# Mutating a nanobody against a Cupriavidus GntR regulator

The target is a GntR family transcriptional regulator from Cupriavidus.

Target sequence: MAARLDNFSELARRRGMTPASERVAFERRRATTQEAAALALPDADEIVRLTRLRKADGQIFWMDVTTLALAVLPDASAIGESLYAYLERIGKPVLRVTEKLRAIVATEELAARLGIEPGEPLLHIRRTGYTHDDQPVELTDAYYLNDFYELTP

Starting nanobody, numbered sequentially rather than by an antibody scheme: EVQLVESGGGLVQPGGSLRLSCAASGRTDSIILYGWFRQAPGKGRELVASIIVPFGLTYYPDSVEGRFTISRDNAKRMVYLQMNSLRAEDTAVYYCAAAERLGGFLFRWYWGQGTQVTVSS

Predicted starting complex, target first:
Amino acid sequence: MAARLDNFSELARRRGMTPASERVAFERRRATTQEAAALALPDADEIVRLTRLRKADGQIFWMDVTTLALAVLPDASAIGESLYAYLERIGKPVLRVTEKLRAIVATEELAARLGIEPGEPLLHIRRTGYTHDDQPVELTDAYYLNDFYELTP
Amino acid sequence: EVQLVESGGGLVQPGGSLRLSCAASGRTDSIILYGWFRQAPGKGRELVASIIVPFGLTYYPDSVEGRFTISRDNAKRMVYLQMNSLRAEDTAVYYCAAAERLGGFLFRWYWGQGTQVTVSS
Repeated sequence: MAARLDNFSELARRRGMTPASERVAFERRRATTQEAAALALPDADEIVRLTRLRKADGQIFWMDVTTLALAVLPDASAIGESLYAYLERIGKPVLRVTEKLRAIVATEELAARLGIEPGEPLLHIRRTGYTHDDQPVELTDAYYLNDFYELTP
Repeated sequence: EVQLVESGGGLVQPGGSLRLSCAASGRTDSIILYGWFRQAPGKGRELVASIIVPFGLTYYPDSVEGRFTISRDNAKRMVYLQMNSLRAEDTAVYYCAAAERLGGFLFRWYWGQGTQVTVSS
């Protein structure tokens, strides 16, 4: 269930909408024990967290919070249009992903970022991307809005 | 479209047990997750259990871990919530919910009408 930027952009354009991604936060800190384990890093090693809103015509469809080692993404502007294309360019292509799906309710902070009410249900997908030799390279928490979309006439 | 109907709520003493049931009907083929949510008066809605279709992987928040169990009977199209060791703070309206995948990154939630659980001496 990986949402690729090029897939989203193509789907949005087919619907006559203008796709966009908005970088809303970029944070550098030391990894928690869980983050370090998930990324196969030394405990408390430096990581970055990149928060992006995925939009079409101003409508938010989901939000990504991506965690990577600082050494992998020292400068957020280097990403360009796609995180996965960037990772490929630096020799760390995502070759395999694992995903874990959960239901959550929007906290006040998450609701504010998504433009919804606290307590609204969301689907949360945690993805780990692996590169060569099954080395984890990115951990993404994606939060999908409850969107009413009629697929039939 | 999916309809969900809860039953099994009621009044119970602290330390007691209840089993909630949720009957699912309609087009359930695209449901990827069932969940139980609760809402006490004046409080926000809270997830208390979820189960992923078809793998059956469950999730519980810390507040109910070890006390609540979600399960499914696929043949009967039923979802259950077994609630043990009930406490006063578990008092709430409990809602069955289902998430349908519509395509790509689009999802739709369905809700039951809710069933009241009251834990009181």

Every structure and outcome here is a computed prediction, not a measurement.

1. What happens with R108->M in the binder's CDR3 loop? The design ranks worse than the start. R108 only grazes the target's N146, F148 and Y149, yet with uncharged methionine there the binder cannot be placed reliably. Such light contacts do not explain the setback, and arginine stays.

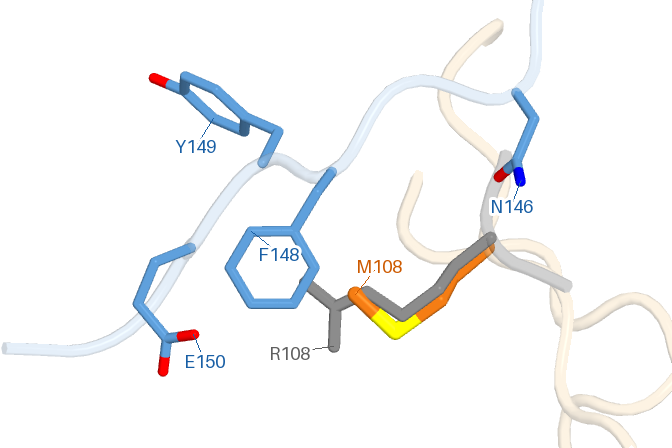
R108->M laid onto the earlier pose, with the old side chain in gray, the new one in orange and target residues N146, F148, Y149 and E150 in blue. Only one of the repeated predictions is pictured each time, with dashes for its possible hydrogen bonds; the description keeps to bonds found in a majority of the models.

2. How does L106->I, also in CDR3, fare? It ranks better and becomes the best design so far. Leucine rests against the target's F61, whereas isoleucine meets its D147 and L151. The two side chains are equally large but branch at different points, so the gain probably comes from shape.

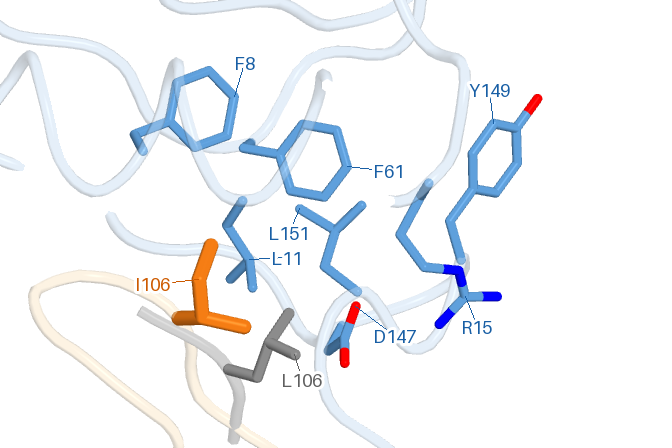
L106->I among target residues including F61, D147 and L151.

3. What comes of mutating two CDR3 neighbors, F105->G and I106->T? The pair ranks far better, and both are carried forward. F105 lies against the target's R4, N7, F8, W62 and Y144, while glycine just brushes the last two. T106 sits against target residues F8, F61 and D147 and hydrogen bonds to D147. The binder's R108 also trades its salt bridge with D147 for hydrogen bonds to the target backbone at D147 and Y149. A less bulky loop with an added hydroxyl may settle into a better polar fit, though neither mutation can be credited alone.

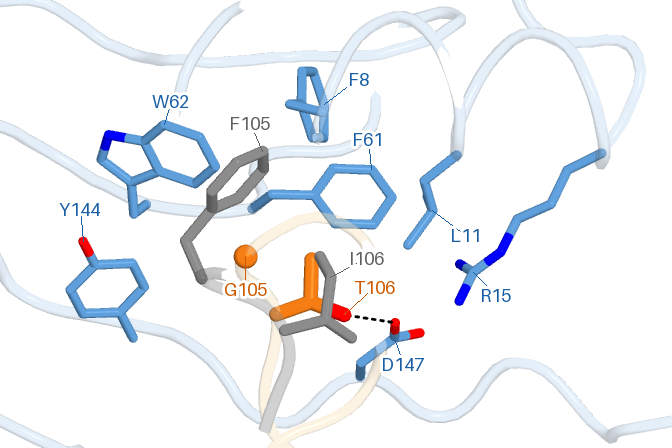
F105->G and I106->T, with target residues including F8, F61, W62, Y144 and D147.

4. Where do A99->V and W109->F, near opposite ends of CDR3, leave the design? It ranks far worse than the best design so far, and both are dropped. Beforehand, A99 touches the target's L123, while W109 spans its A103, P121, L123 and N146 and makes a backbone hydrogen bond to N146. The mutant has no dependable pose. A smaller ring may cover that largely nonpolar patch poorly, but the two effects are not separated here.

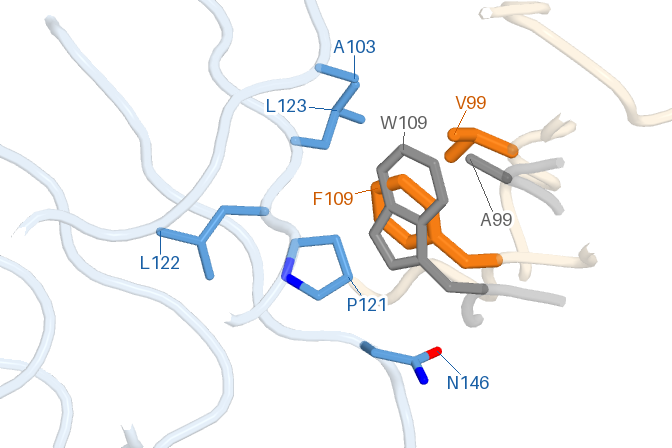
A99->V and W109->F beside the target's A103, P121, L122, L123 and N146.

5. What does exchanging one positive residue for another, R108->K, do? The result ranks far worse, so R108 remains. Arginine hydrogen bonds to the target backbone at D147 and Y149, and with lysine no convincing complex emerges. Charge alone appears insufficient: arginine's flat guanidinium group offers a spread of hydrogen bond donors that neither lysine nor methionine reproduces.

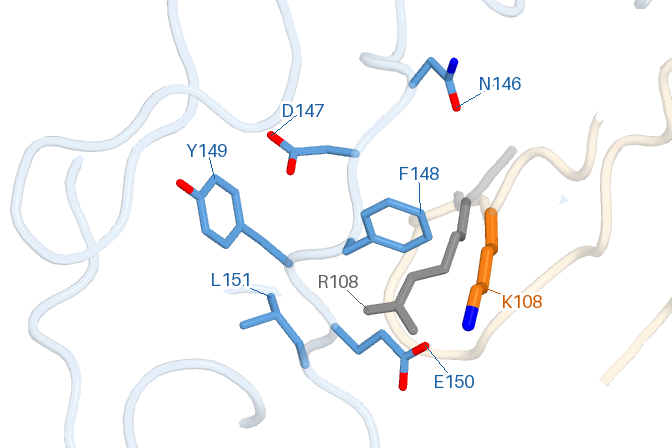
R108->K alongside the target stretch from N146 to L151.

6. And if R108->K comes with G104->P in the same loop? This design also ranks far worse and is set aside. G104 lightly touches the target's N7, F8, L11 and W62, and R108 bonds to its backbone, but the mutant's placement is uncertain. Lysine alone already causes a large drop, so this says little about proline.

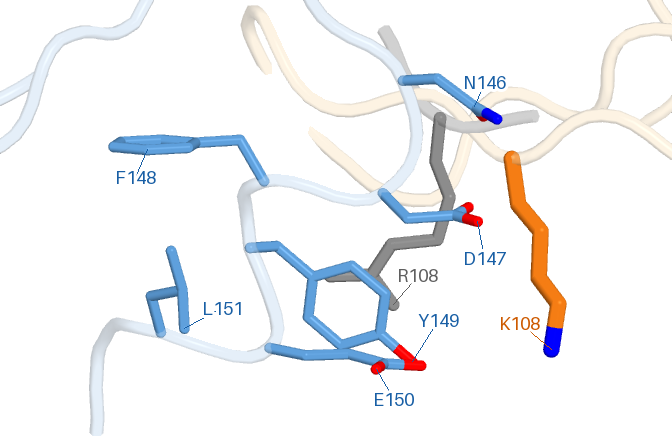
R108->K from the double mutant, with target residues including D147, F148 and Y149.

7. How do two small enlargements in CDR3, A99->V and G103->A, play out? Together they rank better, giving a new best design so far. V99 has less contact with the target's L123 than alanine had, and binder position 103 shifts its faint contact from the target's L11 to N7 and R14. Nearby, the binder's F107 gains target I125, and W109 exchanges target L123 for L122. The benefit may lie in this repacking. Since valine is tolerated here, W109->F looks the likelier problem in design 4.

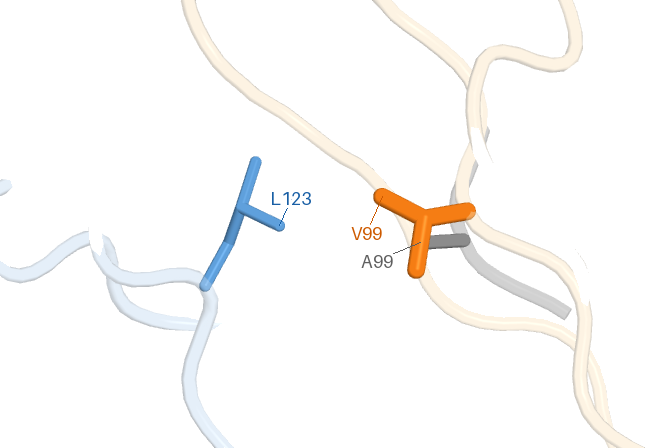
A99->V next to the target's L123.

8. What is the effect of L102->M with F107->Y, both in CDR3? They rank far worse, and neither is kept. L102 leans on the target's D147, whereas methionine finds no lasting partner. Tyrosine retains F107's contacts with target L123, I125 and Y144 but loses its backbone-to-backbone hydrogen bond with D147. Hydrogen bonds from the binder's T106 and R108 to D147, and from W109 to target N146, also vanish. Either mutation could be nudging the loop out of alignment.

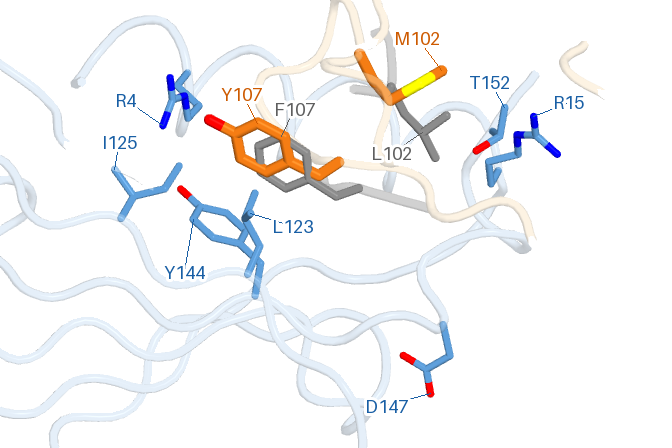
L102->M and F107->Y, with target residues including L123, I125, Y144 and D147.

9. How about V99->P together with F107->M? The design ranks far worse and is discarded. V99 only skims the target's L123, while F107 nestles against its L123, I125 and Y144. No trustworthy pose is found after the change. Proline constrains the backbone and methionine replaces a flat ring with a flexible chain, so either might unsettle CDR3.

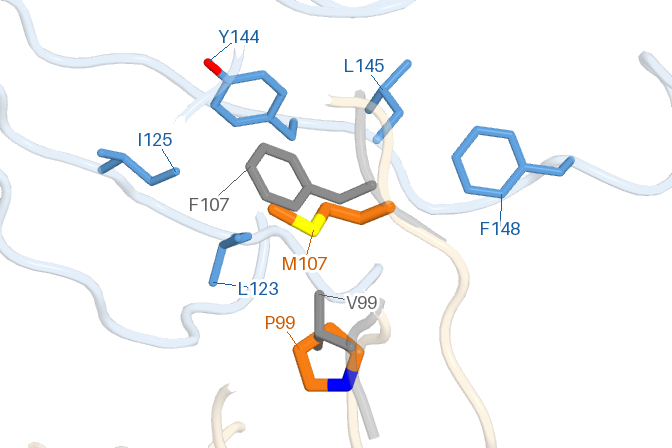
V99->P and F107->M near target residues including L123, I125 and Y144.

10. What follows from T106->V and F107->N, which make one site less polar and the next more so? The ranking is far worse, and the best design so far stands. Valine, lacking threonine's hydroxyl, touches target F148 instead of F8, F61 and D147. Asparagine keeps only target L123. Both positions lose their hydrogen bonds to D147, as does the binder's R108. The chemistry seems mismatched at both sites, though their shares of the loss are unknown.

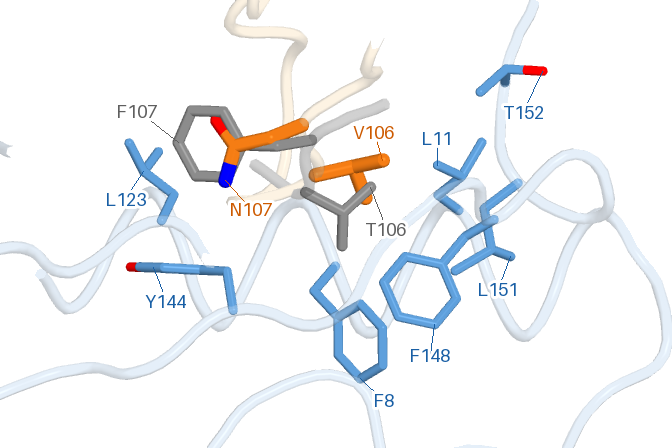
T106->V and F107->N, with target residues including F8, L123, Y144 and F148.

11. What does a negative charge in CDR3, L102->D, bring? It ranks far worse, so leucine is retained. L102 rests on the target's D147, but aspartate holds no steady contact, and the binder's T106 loses touch with target F8 and D147. Repulsion between the aspartates is plausible. Methionine also loses this contact in design 8, so leucine's shape may matter too.

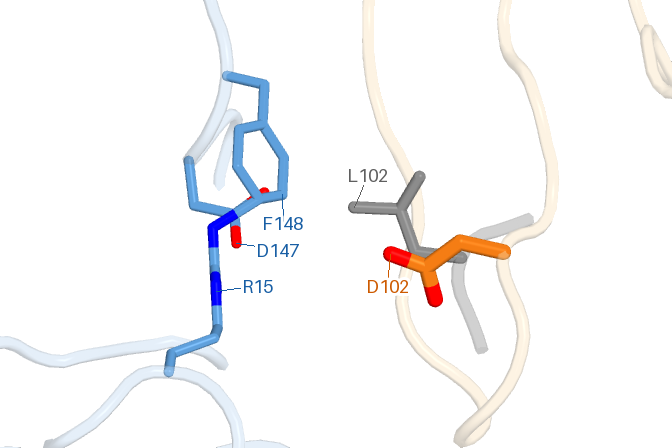
L102->D with the target's R15, D147 and F148.

12. Over in CDR1, how does L33->F do? This mutation ranks far worse and is not adopted. Leucine touches the target's A103, and phenylalanine reaches its L101 as well, but the pose shifts. The binder's R101 gains a salt bridge with target E99, while its F37, Y59 and L102 lose target V105, R102 and D147, respectively. The larger ring seems to win local contact at the expense of the wider fit.

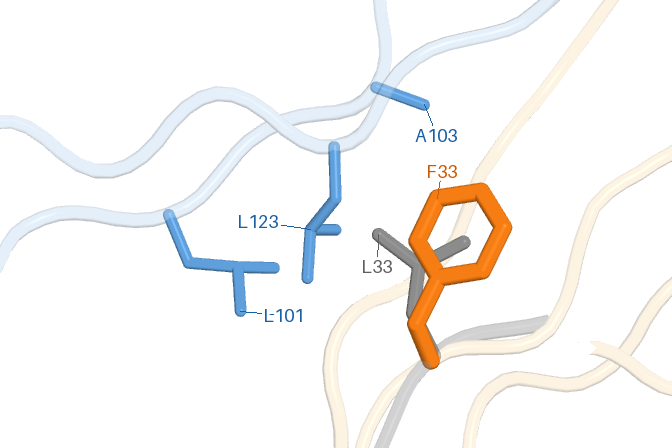
L33->F beside the target's L101, A103 and L123.

13. Does removing a hydroxyl in CDR2, with Y59->F, make a difference? The design ranks about the same, and Y59 stays. Both rings lie against the target's R102, which suggests that the ring supplies the contact and the hydroxyl adds little.

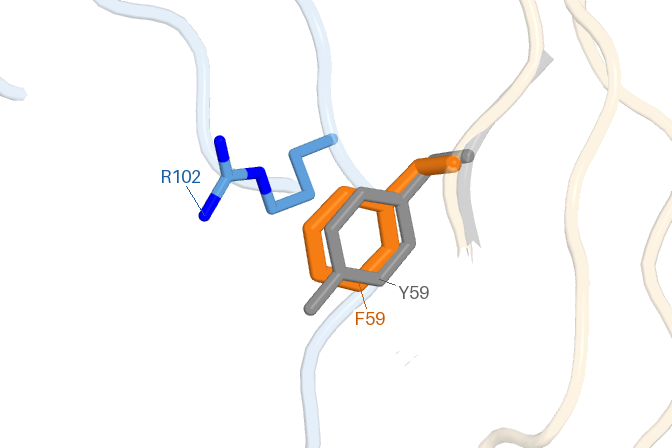
Y59->F next to the target's R102.

14. What about adding bulk in two loops, with Y59->W and G105->F? The combination ranks far worse and is left behind. Tryptophan loses steady contact with the target's R102. Where G105 just brushes target Y144, phenylalanine meets L5, D6 and R127. The binder moves, and its F37, L102 and T106 lose target V105, D147 and F8, respectively. Bulk at binder position 105 may be displacing the loop, which would agree with design 3.

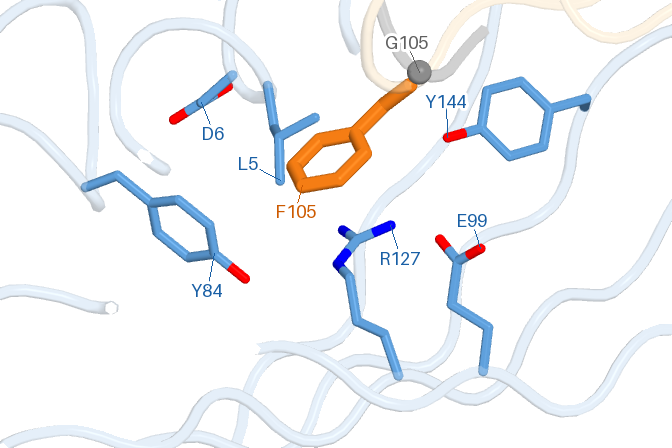
G105->F, with the old binder laid onto the new pose and target residues including L5, D6, R127 and Y144.

15. How do G104->P and W109->F behave as a pair? They rank far worse, so glycine and tryptophan remain. G104 grazes the target's N7, F8 and L11, and W109 covers its A103, P121, L122 and N146. The mutant cannot be positioned with confidence. Both designs containing W109->F fare badly, but so do both containing G104->P, and neither mutation is tested alone.

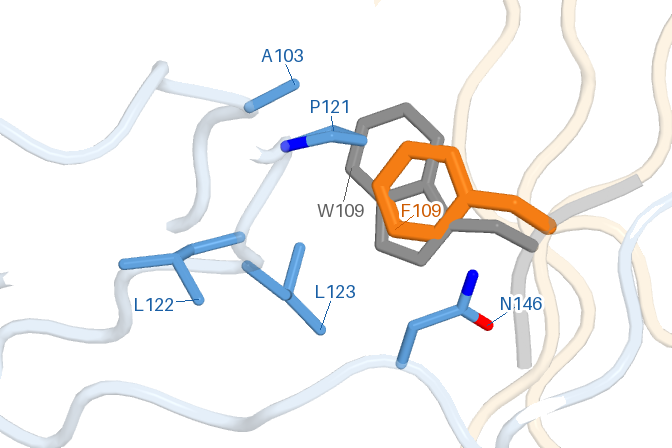
W109->F with the target's A103, P121, L122, L123 and N146.

16. What happens with a smaller, polar residue in CDR1, L33->T? It ranks far worse, and L33 is kept. Leucine sits against the target's A103, while the threonine design has no reliable pose. Taken with the phenylalanine result, this suggests a site suited to a nonpolar side chain of medium size.

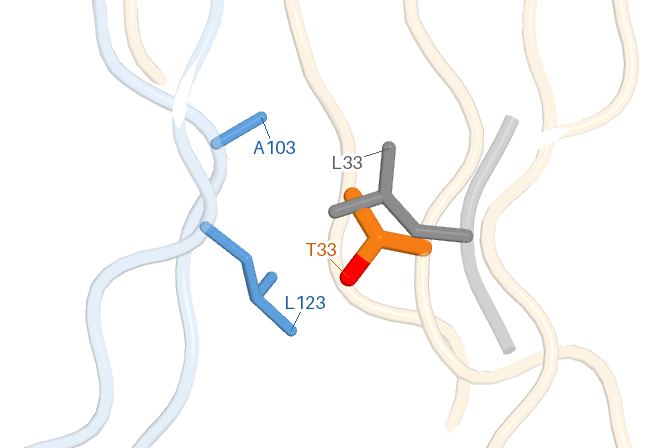
L33->T near the target's A103 and L123.

17. Where does Y59->W land when paired with F107->H? It ranks roughly level with the best design so far, which is unchanged. Tryptophan makes only slight contact with the target's R102. Histidine loses target I125 but keeps L123, Y144 and the backbone hydrogen bond with D147, and the binder's G104 gains a backbone hydrogen bond with target F8. A compact ring seems able to stand in for phenylalanine. Tolerance of W59 here also points toward G105->F as the trouble in design 14.

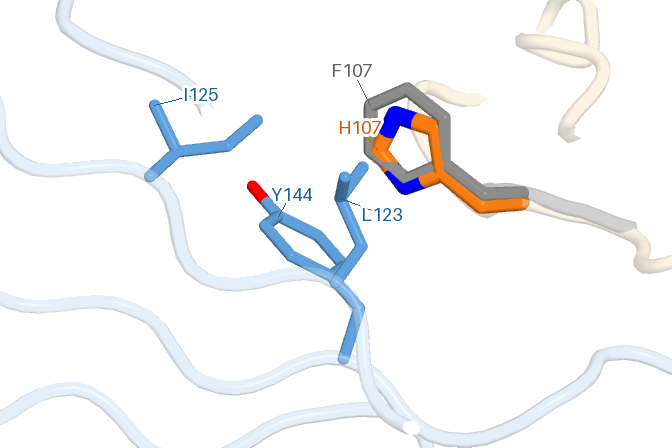
F107->H beside the target's L123, I125 and Y144.

18. What does F107->L do on its own? The design ranks far worse, and phenylalanine stays. F107 contacts the target's L123, I125 and Y144 and pairs with its backbone at D147, whereas leucine yields no well-defined complex. Being hydrophobic is apparently not enough. Given the histidine and tyrosine designs, the site may prefer a flat ring with nothing projecting from its tip.

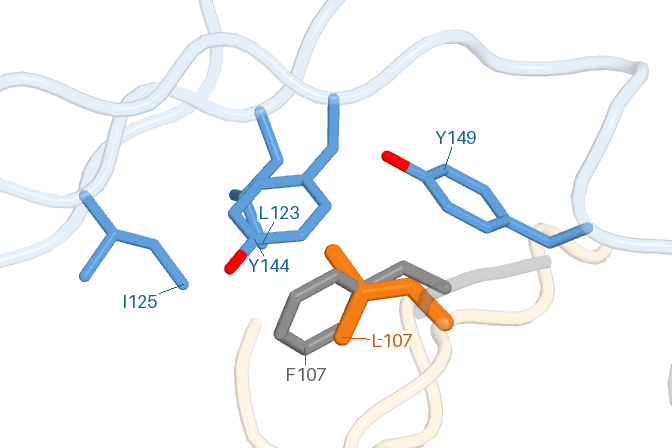
F107->L with the target's L123, I125, Y144 and Y149.

The best design overall is design 7, which carries A99->V, G103->A, F105->G and L106->T relative to the start. It ranks far better than the starting nanobody, and its interface is predicted with confidence.

Final sequence: EVQLVESGGGLVQPGGSLRLSCAASGRTDSIILYGWFRQAPGKGRELVASIIVPFGLTYYPDSVEGRFTISRDNAKRMVYLQMNSLRAEDTAVYYCAAVERLAGGTFRWYWGQGTQVTVSS

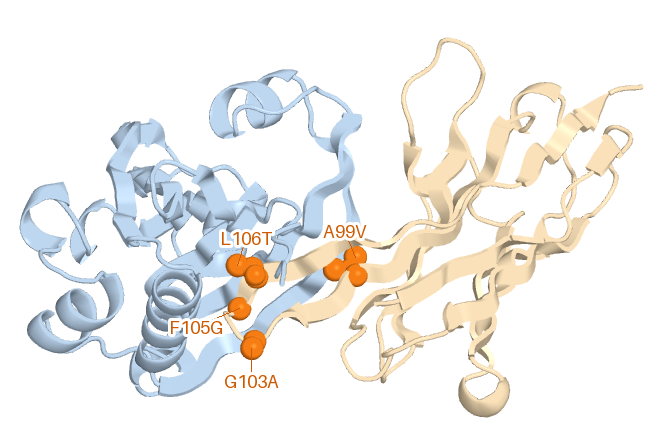
The whole final complex, with the target in pale blue, the binder in pale orange and side chains that differ from the start as orange spheres.

For this target, the predictions favor a CDR3 that hydrogen bonds along the target loop from N146 to Y149 while covering the nonpolar strand surface beside it. The target's D147 is the hub: the binder's L102 rests on it, and T106, F107 and R108 all hydrogen bond to it. The preferred binder has leucine at 102, a small hydroxyl-bearing residue at 106 and a compact aromatic ring at 107, against target L123, I125 and Y144. Arginine is favored at 108, even with the target's positive R15 close by. Tryptophan at 109 and glycines at 104 and 105 also look preferable, although the evidence for these, as for T106, comes from paired mutations.

Outside CDR3, the modelled interface relies on nonpolar and aromatic side chains. The binder's L33 and framework L47 meet target A103, its I32 and I52 meet target L101, and its framework F37 and W111 cover target P121, with F37 also reaching V105. Of these binder positions only 33 is varied, and it favors leucine over a larger ring or a smaller polar group. Binder position 59 is more forgiving, accepting tyrosine or phenylalanine against target R102.

The predictions argue against aspartate at binder position 102, leucine at 107, lysine or methionine at 108, and probably bulk at 105. More broadly, they disfavor new contacts that come at the price of shifting the binder or breaking its hydrogen bonds around the target's D147.